# Designing an antibody against an LSM domain protein

The target is the LSM domain protein from Staphylococcus marylandisciuri.

Target sequence: MSFKLWEFEYKQVEMRLDNGKILKGTAFDFDDKEDNDSGYDSISIKTAGGTFDIDENRIVSIKEIK

Starting antibody Fv, numbered sequentially along each chain: VH: EVQLVESGPALVKPTQTLTLTCSFSGFSLSTSRVYVSWIRQPPGKALEWLALIVILESSDYITYSSSLKTRLTISKDTSKSQVVLTMTNMDPVDTATYYCARSGGSGPDPDKGFDLWGRGTLVTVSS VL: QPVLTQPPSASGTPGQRVTISCSGSSSKSRLRGVSWYQQVPGTAPKLLIYGKSNRASGVPDRFSGSKSATSASLAISGLQSEDEADYYCAAVAKGPDGRTVFGGGTKLTVL

The predicted pose of the binder on its target:
């Protein structure tokens, strides 16, 4: 599934991952697939539990909250 | 045509507060995310980024250069299509051309470059 | 925050190819959001290259960009006298703040 991850930069988001995890926090650091070793677009998320860099192929859903 | 125009005083005295306005024409600040930065350049010297406002439909995101953040405030007035920068306690070393610039172009693609610049406004800080 | 290092000057003759480097100073972190600007003295900067190698609208294809994890390069082929200008790279620092960092600039002289 392809998302427009750049539209979520600096927004509060809820992100569900392919392993069932749900992350809530501030999205930041969108990176284009051509800049990533993985070959996928990516976005980072700052949560209460830490900061995570997430490739698009791991994302089941993402939505703005608040 | 999409344009940015900086306005403000050409001369300020040391310790005074500088207020600069960036006026937009040719596009709306209210219909899509907009990244607006202020950037300055002392005569004969390099470009220095100062502040960013990301204008979002939900809420704005604001960040500042770490070395200058105690002196800077950035804000917007969507109804006037303006972004405003305030810089306190001006000093002769702050003499520079001040630019406002938009990132992200006209499309939905992520913004990584300043694709639209104002012509700049020279601010001289002299006693 | 990363410091971006550019050579202070570069030169070439008409028709030659010139490259200008842009290096991160201390980071194992990847350069992100690299962009290149041309500034003719007395004018505002003009975007040349953004992302990895995308040219801005209206920029001739003799300008090209490339990027590795820790450095970037601007190449100008078929050098012309009007290419004499200052050139800046910029990158976006990692973290939620989204800060831009500029290189120190390179003065290109066309001999």
């Amino acid at each position: 599934m392809s998302f427009k991850l750049w539209e979520f930069e600096y927004k509060q988001v809820e992100m569900r991952l392919d392993n069932g995890k749900i992350l809530k926090g501030t999205a930041f650091d969108f990176d284009d697939k051509e800049d990533n070793d993985s070959g996928y677009d990516s976005i980072s998320i700052k949560t209460a539990g830490g900061t995570f860099d997430i490739d698009e192929n791991r994302i089941v859903s993402i939505k703005e909250i608040k | 045509e999409v344009q940015l125009v900086e306005s403000g005083p050409a001369l300020v005295k040391p310790t005074q507060t500088l207020t600069l306005t960036c006026s937009f024409s040719g596009f709306s600040l209210s219909t899509s995310r907009v990244y607006v930065s202020w950037i300055r350049q002392p005569p004969g010297k390099a470009l220095e980024w100062l502040a960013l406002i990301v204008i979002l439909e939900s809420s704005d995101y604001i960040t500042y250069s770490s070395s200058l953040k105690t002196r800077l405030t950035i804000s917007k007035d969507t109804s006037k299509s303006q972004v405003v920068l305030t810089m306190t306690n001006m000093d002769p070393v702050d003499t520079a051309t001040y630019y406002c610039a938009r990132s992200g172009g006209s499309g939905p693609d992520p913004d990584k470059g300043f694709d639209l610049w104002g012509r700049g406004t020279l601010v001289t800080v002299s006693s | 925050q990363p410091v971006l290092t550019q050579p202070p000057s570069a030169s070439g003759t008409p028709g030659q190819r010139v490259t200008i480097s842009c290096s991160g100073s201390s980071s194992k972190s990847r350069l992100r959001g690299v962009s290149w600007y041309q500034q003719v003295p007395g004018t505002a900067p003009k975007l040349l290259i953004y992302g990895k190698s995308n040219r801005a609208s209206g920029v001739p294809d003799r300008f090209s960009g490339s990027k590795s994890a820790t450095s970037a390069s601007l190449a100008i082929s078929g050098l012309q006298s009007e290419d004499e200008a200052d050139y800046y790279c910029a990158a976006v620092a990692k973290g939620p703040d989204g800060r831009t960092v500029f290189g120190g600039g390179t003065k290109l002289t066309v001999l």

All structures and changes in binding described here are computed predictions, not experimental observations.

## 1. Heavy D111I

Heavy Asp111, in CDR-H3, has no lasting contact with the target. Can replacing it with isoleucine matter?

Prediction: Predicted affinity rises, and this mutant becomes the reference. Ile111 has no stable partner either, but light Lys94 gains a hydrogen bond to target Ser44. Removing a negative charge may suit this acidic target, or the loop may settle differently.

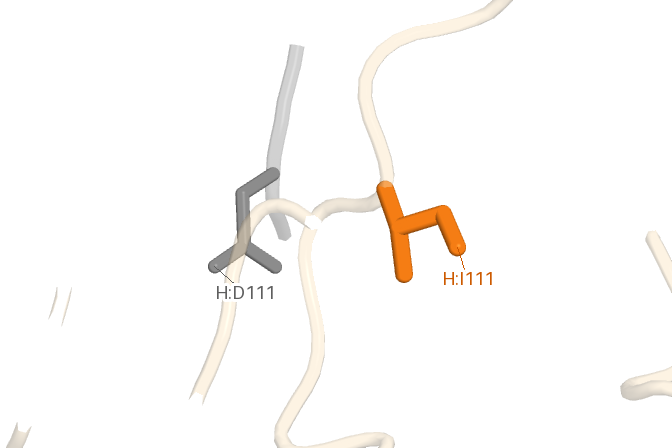
Heavy D111I, with the old side chain gray and the new one orange; target residues, blue in close-ups, are too distant to appear here. Only one of the repeated predictions is pictured each time, with dashes for its possible hydrogen bonds; the text follows the consensus of the predictions, so the two can differ.

## 2. Heavy L56A

Heavy Leu56, in CDR-H2, rests against target Tyr10 and Lys11. What happens when it shrinks to alanine?

Prediction: The mutation is predicted to diminish binding. Alanine loses both contacts, probably because it is too short to reach. Light Arg30 and Lys94 also lose hydrogen bonds, while light Arg32 gains one.

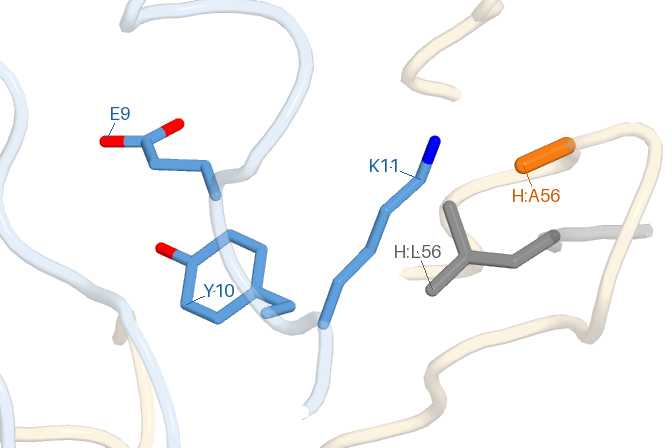
Heavy L56A beside target Glu9, Tyr10 and Lys11.

## 3. Heavy Y61N/P110R and light K94R

Heavy Tyr61 (CDR-H2) touches target Tyr10, and heavy Pro110 (CDR-H3) touches target Trp6. Light Lys94 (CDR-L3) forms salt bridges with target Asp29 and Asp53, besides its bond to Ser44. How do an asparagine and two arginines compare?

Prediction: The calculation disfavors them. Asn61 still meets Tyr10, but Arg110 leaves Trp6, and Arg94 trades the lysine's partners for target Asp31. Keeping a charge need not keep its contacts, though no single mutation can be blamed.

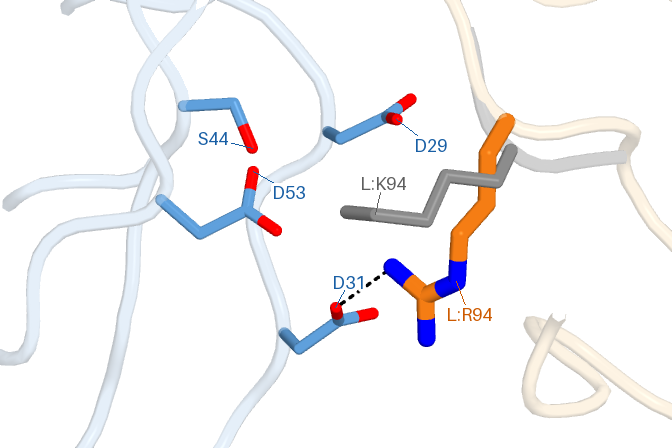
Light K94R with target Asp29, Asp31, Ser44 and Asp53.

## 4. Heavy V54M/Y61H

Heavy Val54 and Tyr61, both in CDR-H2, lie against target Tyr10. What follows if methionine and histidine take their places?

Prediction: Predicted affinity falls sharply. Both new residues reach Tyr10, but heavy Leu56 loses it, and heavy Arg33 no longer lies along target Glu7 and Glu9. The longer methionine or the more polar histidine may disturb the fit of its neighbors.

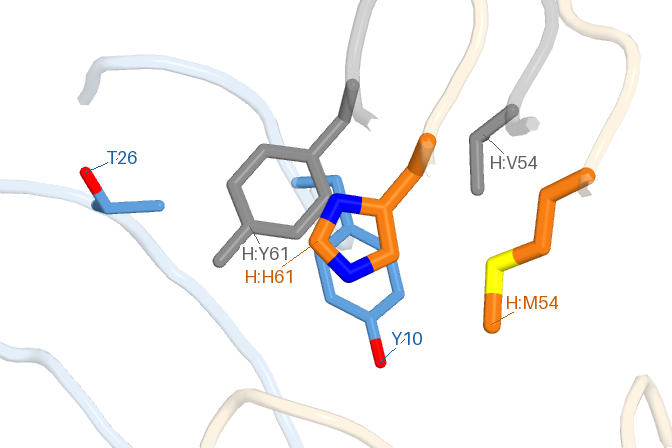
Heavy V54M/Y61H near target Tyr10 and Thr26.

## 5. Light R30K/P96L

Light Arg30 (CDR-L1) hydrogen-bonds to the backbone of target Asp35, and light Pro96 (CDR-L3) sits against target Phe28. How do lysine and leucine fare?

Prediction: By the model, this mutant is less likely to bind. Lys30 keeps the backbone bond, adding a salt bridge to target Asp31 and a hydrogen bond to Asn36. Leu96, however, leaves Phe28, and heavy Tyr35 loses its bond to target Glu9. Such losses may outweigh the new polar contacts.

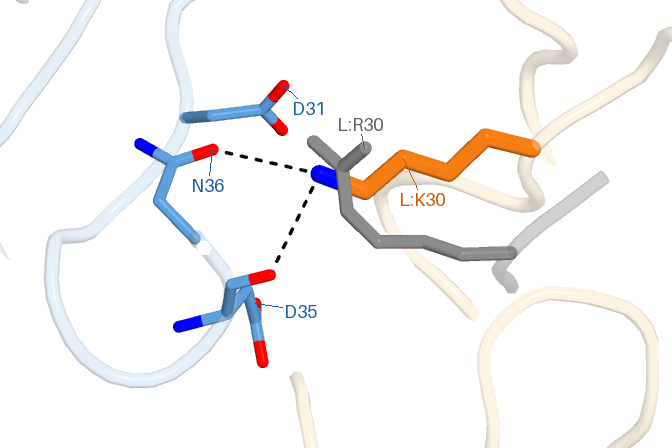
Light R30K with target Asp31, Asp35 and Asn36.

## 6. Light R32K

Light Arg32, in CDR-L1, lies against target Asp29 and Asp31 and forms salt bridges with both. What does lysine do with the same charge?

Prediction: Predicted affinity falls. Lys32 touches both aspartates but bridges only to Asp29, and light Lys94 loses its bond to target Ser44. Arginine's broad guanidinium group probably spans the two acids better than a single amino group.

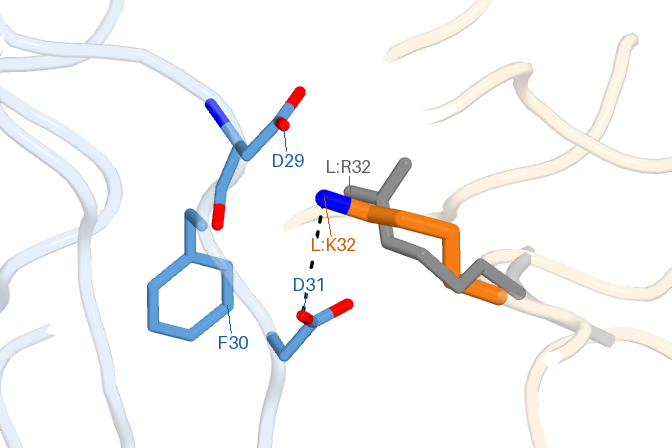
Light R32K beside target Asp29, Phe30 and Asp31.

## 7. Heavy R33K and light R30H/P96A

Heavy Arg33 (CDR-H1) lies along target Glu7 and Glu9, hydrogen-bonding to their backbone. Light Arg30 bonds to the target's Asp35 backbone, and light Pro96 meets its Phe28. What comes of changing all three?

Prediction: The calculation strongly disfavors this mutant. Lys33 bonds to the backbone of target Trp6 and Glu9 but lacks arginine's packing. His30 keeps Asp35 and adds a bond to target Asp31, while Ala96 loses Phe28. The shorter side chains at heavy 33 and light 96 may cover too little surface.

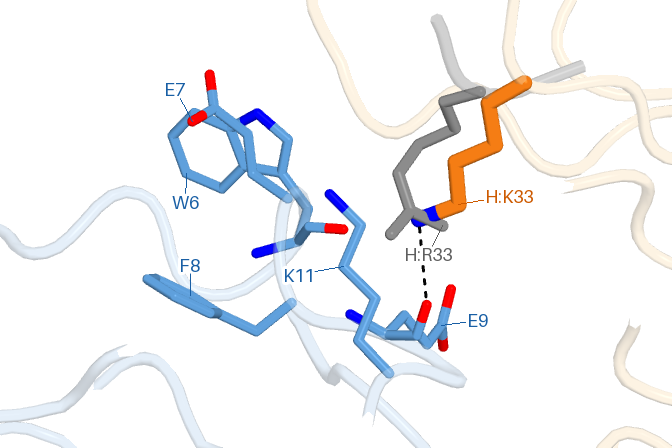
Heavy R33K with target Trp6, Glu7, Phe8, Glu9 and Lys11.

## 8. Heavy P108R and light G95S

Heavy Pro108 (CDR-H3) only grazes target Trp6, and the backbone of light Gly95 (CDR-L3) hydrogen-bonds to target Asp29. What do arginine and serine bring?

Prediction: The pair is predicted to diminish binding. Ser95 keeps the backbone bond, and Arg108 meets Trp6 and forms salt bridges with target Asp32 and Asp41. Yet it also approaches the positive target Lys33, and light Lys94 loses its bridge to Asp29. Repulsion or altered loop shape could offset the gains.

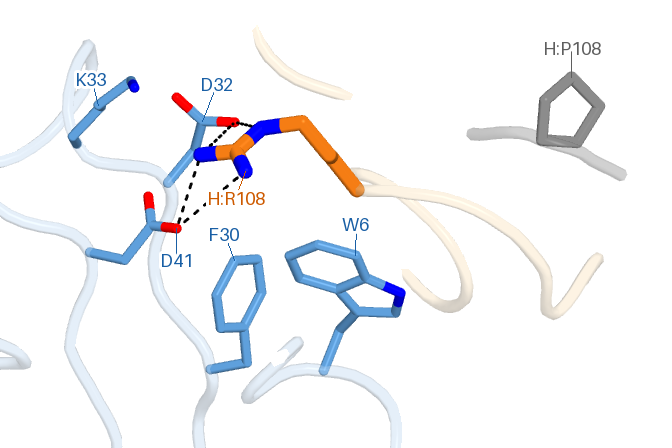
Heavy P108R, with the old binder overlaid on the new pose, near target Trp6, Asp32, Lys33 and Asp41.

## 9. Heavy Y61N and light K94P

Heavy Tyr61 touches target Tyr10, while light Lys94 engages target Asp29, Ser44 and Asp53. What if they become asparagine and proline?

Prediction: This mutant is much less likely to bind, by the model. Asn61 stays on Tyr10, although heavy Leu56 slips off it, and Pro94 merely brushes Asp29. Losing lysine's salt bridges and hydrogen bond is a plausible cost, but asparagine may contribute too.

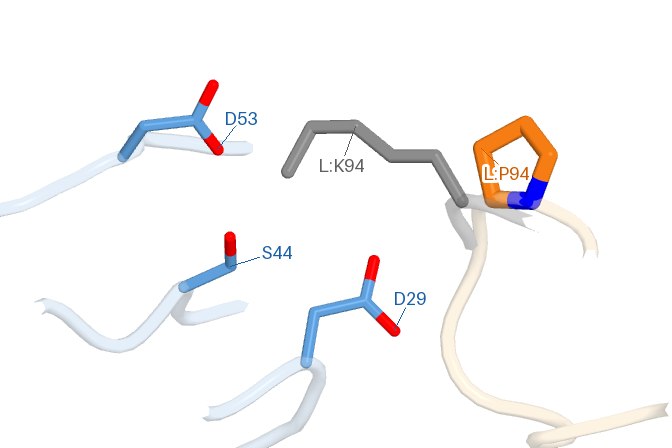
Light K94P with target Asp29, Ser44 and Asp53.

## 10. Heavy Y61F/D109L

Heavy Tyr61 leans on target Tyr10, and heavy Asp109, in CDR-H3, has no regular partner. What is the effect of making both more hydrophobic?

Prediction: The pair is predicted to boost binding and joins heavy D111I in the reference. Phe61 keeps Tyr10 without needing a hydroxyl, and Leu109 settles against target Trp6. Trading an acid for a nonpolar contact may explain the gain, though neither mutation is tested alone.

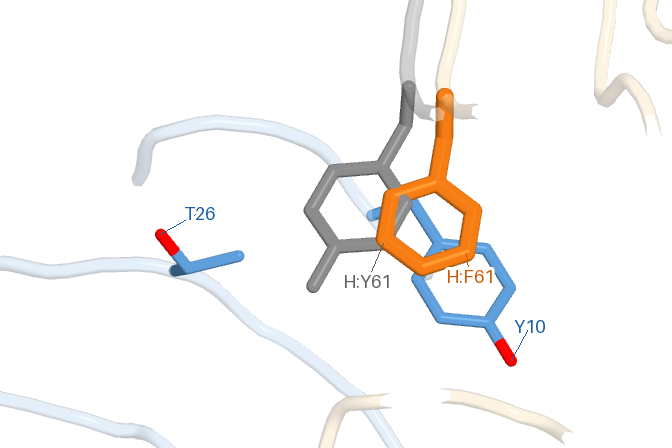
Heavy Y61F near target Tyr10 and Thr26.

## 11. Light P96L

In the new reference, light Pro96 nestles against target Phe28 and Lys46. What does leucine do here on its own?

Prediction: Predicted affinity falls steeply. Leu96 holds neither contact, and salt bridges vanish from light Lys67 to target Asp35 and from light Lys94 to target Asp29. Proline's ring restricts the backbone, so it probably shapes CDR-L3 as well as touching the target.

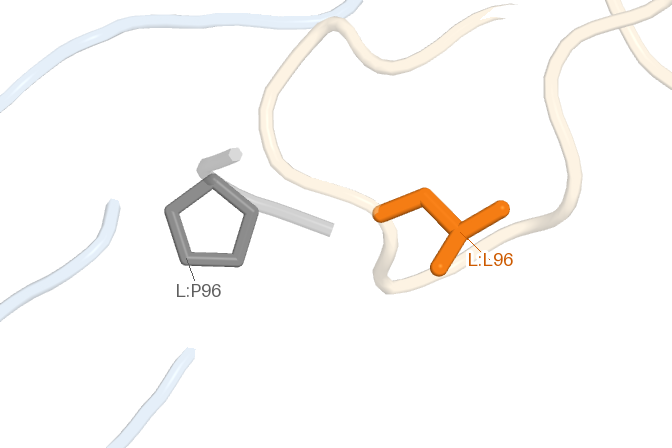
Light P96L, with the old binder overlaid on the new pose and no target residue near enough to draw.

## 12. Light G33S/P96V

Light Gly33 (CDR-L1) skims target Asp35, and light Pro96 contacts target Phe28 and Lys46. How does the model judge serine and valine?

Prediction: They are strongly disfavored by the calculation. Val96 keeps both contacts, but Ser33 has no lasting partner, and heavy Lys112 and light Lys94 lose bridges to target Asp31 and Asp29, respectively. Replacing either glycine or proline may shift the loops even when local packing survives.

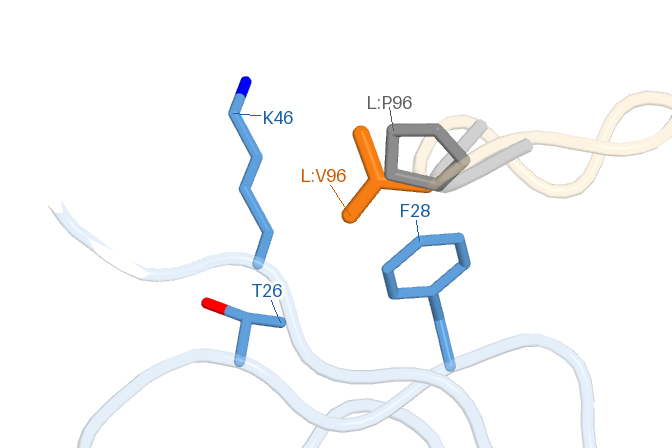
Light P96V beside target Thr26, Phe28 and Lys46.

## 13. Heavy Y35T

Heavy Tyr35, in CDR-H1, hydrogen-bonds to target Glu9 and touches Tyr10. What happens with threonine, which also carries a hydroxyl?

Prediction: The mutation is predicted to diminish binding greatly. Thr35 makes neither contact, presumably because it lacks tyrosine's reach. Heavy Lys112 moves its salt bridge from target Asp31 to Glu9, which apparently does not compensate.

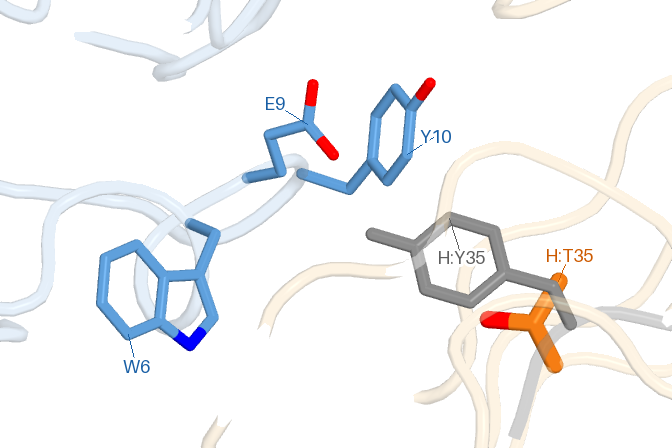
Heavy Y35T with target Trp6, Glu9 and Tyr10.

## 14. Heavy F61Y/P110T and light P96L

Heavy Phe61 meets target Tyr10, heavy Pro110 covers target Trp6 and Phe30, and light Pro96 touches target Phe28 and Lys46. Where do tyrosine, threonine and leucine lead?

Prediction: Predicted affinity falls. Tyr61 keeps Tyr10, Thr110 loses both aromatic partners, and Leu96 this time reaches target Thr26 and Phe28. Heavy Lys112 also lets go of target Phe30 and Asp31. Losing the prolines may be the cost, although the drop is smaller than with P96L alone.

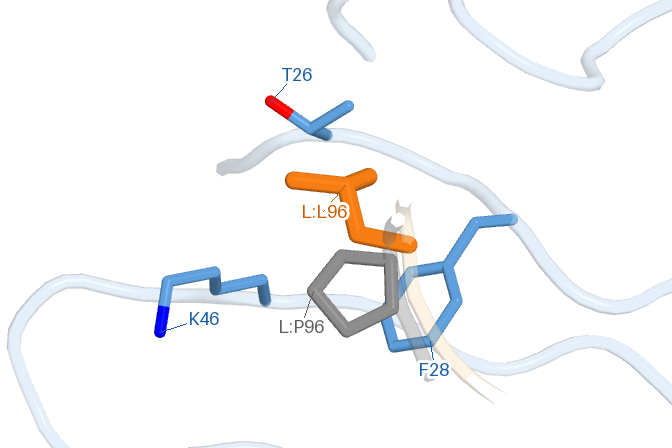
Light P96L beside target Thr26, Phe28 and Lys46.

## 15. Heavy E57D and light R30K/T100R

Heavy Glu57 (CDR-H2) and light Thr100 (CDR-L3) lack stable target partners, while light Arg30 bonds to the backbone of target Asp35. What do aspartate, arginine and lysine do in their respective places?

Prediction: The calculation favors this mutant, which becomes the reference. Asp57 forms a salt bridge with target Lys11, despite lying near the target's negative Glu64. Lys30 keeps Asp35 and adds a hydrogen bond to target Asn36, while Arg100 just grazes target Tyr10. The new polar contacts may help, but the credit cannot be divided, and R30K also occurs in the disfavored mutant 5.

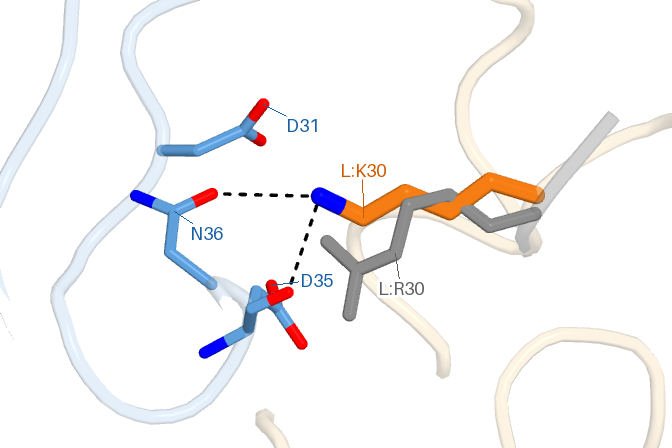
Light R30K near target Asp31, Asp35 and Asn36.

## What this target asks of a binder

Mutant 15 is the best design overall, carrying heavy E57D/Y61F/D109L/D111I and light R30K/T100R. By the model, it is far more likely to bind than the starting antibody.

Final sequence: VH: EVQLVESGPALVKPTQTLTLTCSFSGFSLSTSRVYVSWIRQPPGKALEWLALIVILDSSDFITYSSSLKTRLTISKDTSKSQVVLTMTNMDPVDTATYYCARSGGSGPLPIKGFDLWGRGTLVTVSS VL: QPVLTQPPSASGTPGQRVTISCSGSSSKSKLRGVSWYQQVPGTAPKLLIYGKSNRASGVPDRFSGSKSATSASLAISGLQSEDEADYYCAAVAKGPDGRRVFGGGTKLTVL

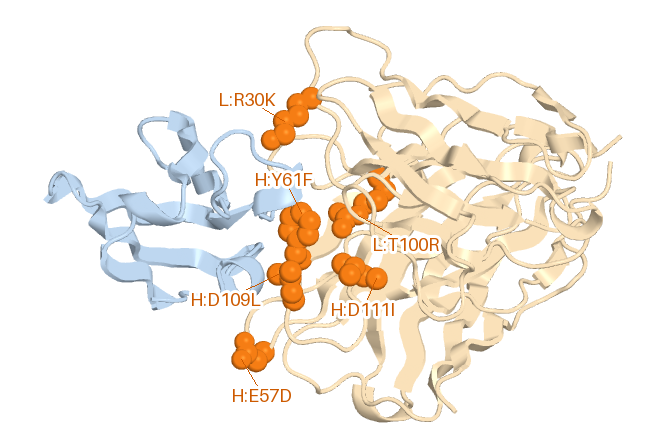
The whole final complex, with the target pale blue, the binder pale orange and side chains that differ from the start as orange spheres.

Around target Tyr10, the predictions favor nonpolar side chains: heavy Val54, Leu56 and Phe61, with heavy Asp57 pairing with target Lys11 nearby. Target Trp6 likewise takes heavy Leu109 and Pro110, and heavy 111 does better as isoleucine than as aspartate. Long hydrogen-bond donors serve the target stretch from Trp6 to Glu9, with heavy Arg33 on its backbone and heavy Tyr35 reaching Glu9.

Facing the target's acidic patch, the predictions favor positive light-chain residues: Arg32 across Asp29 and Asp31, Lys94 at Asp53, and Lys30 beside Asp35 and Asn36. Light 96 is best left as proline against target Phe28 and Lys46.

The calculations argue against shortening heavy Tyr35 or Leu56 and against treating lysine and arginine as interchangeable. Every mutant that replaces an interface proline or glycine is also disfavored, even when it gains salt bridges, although only light P96L is tested alone.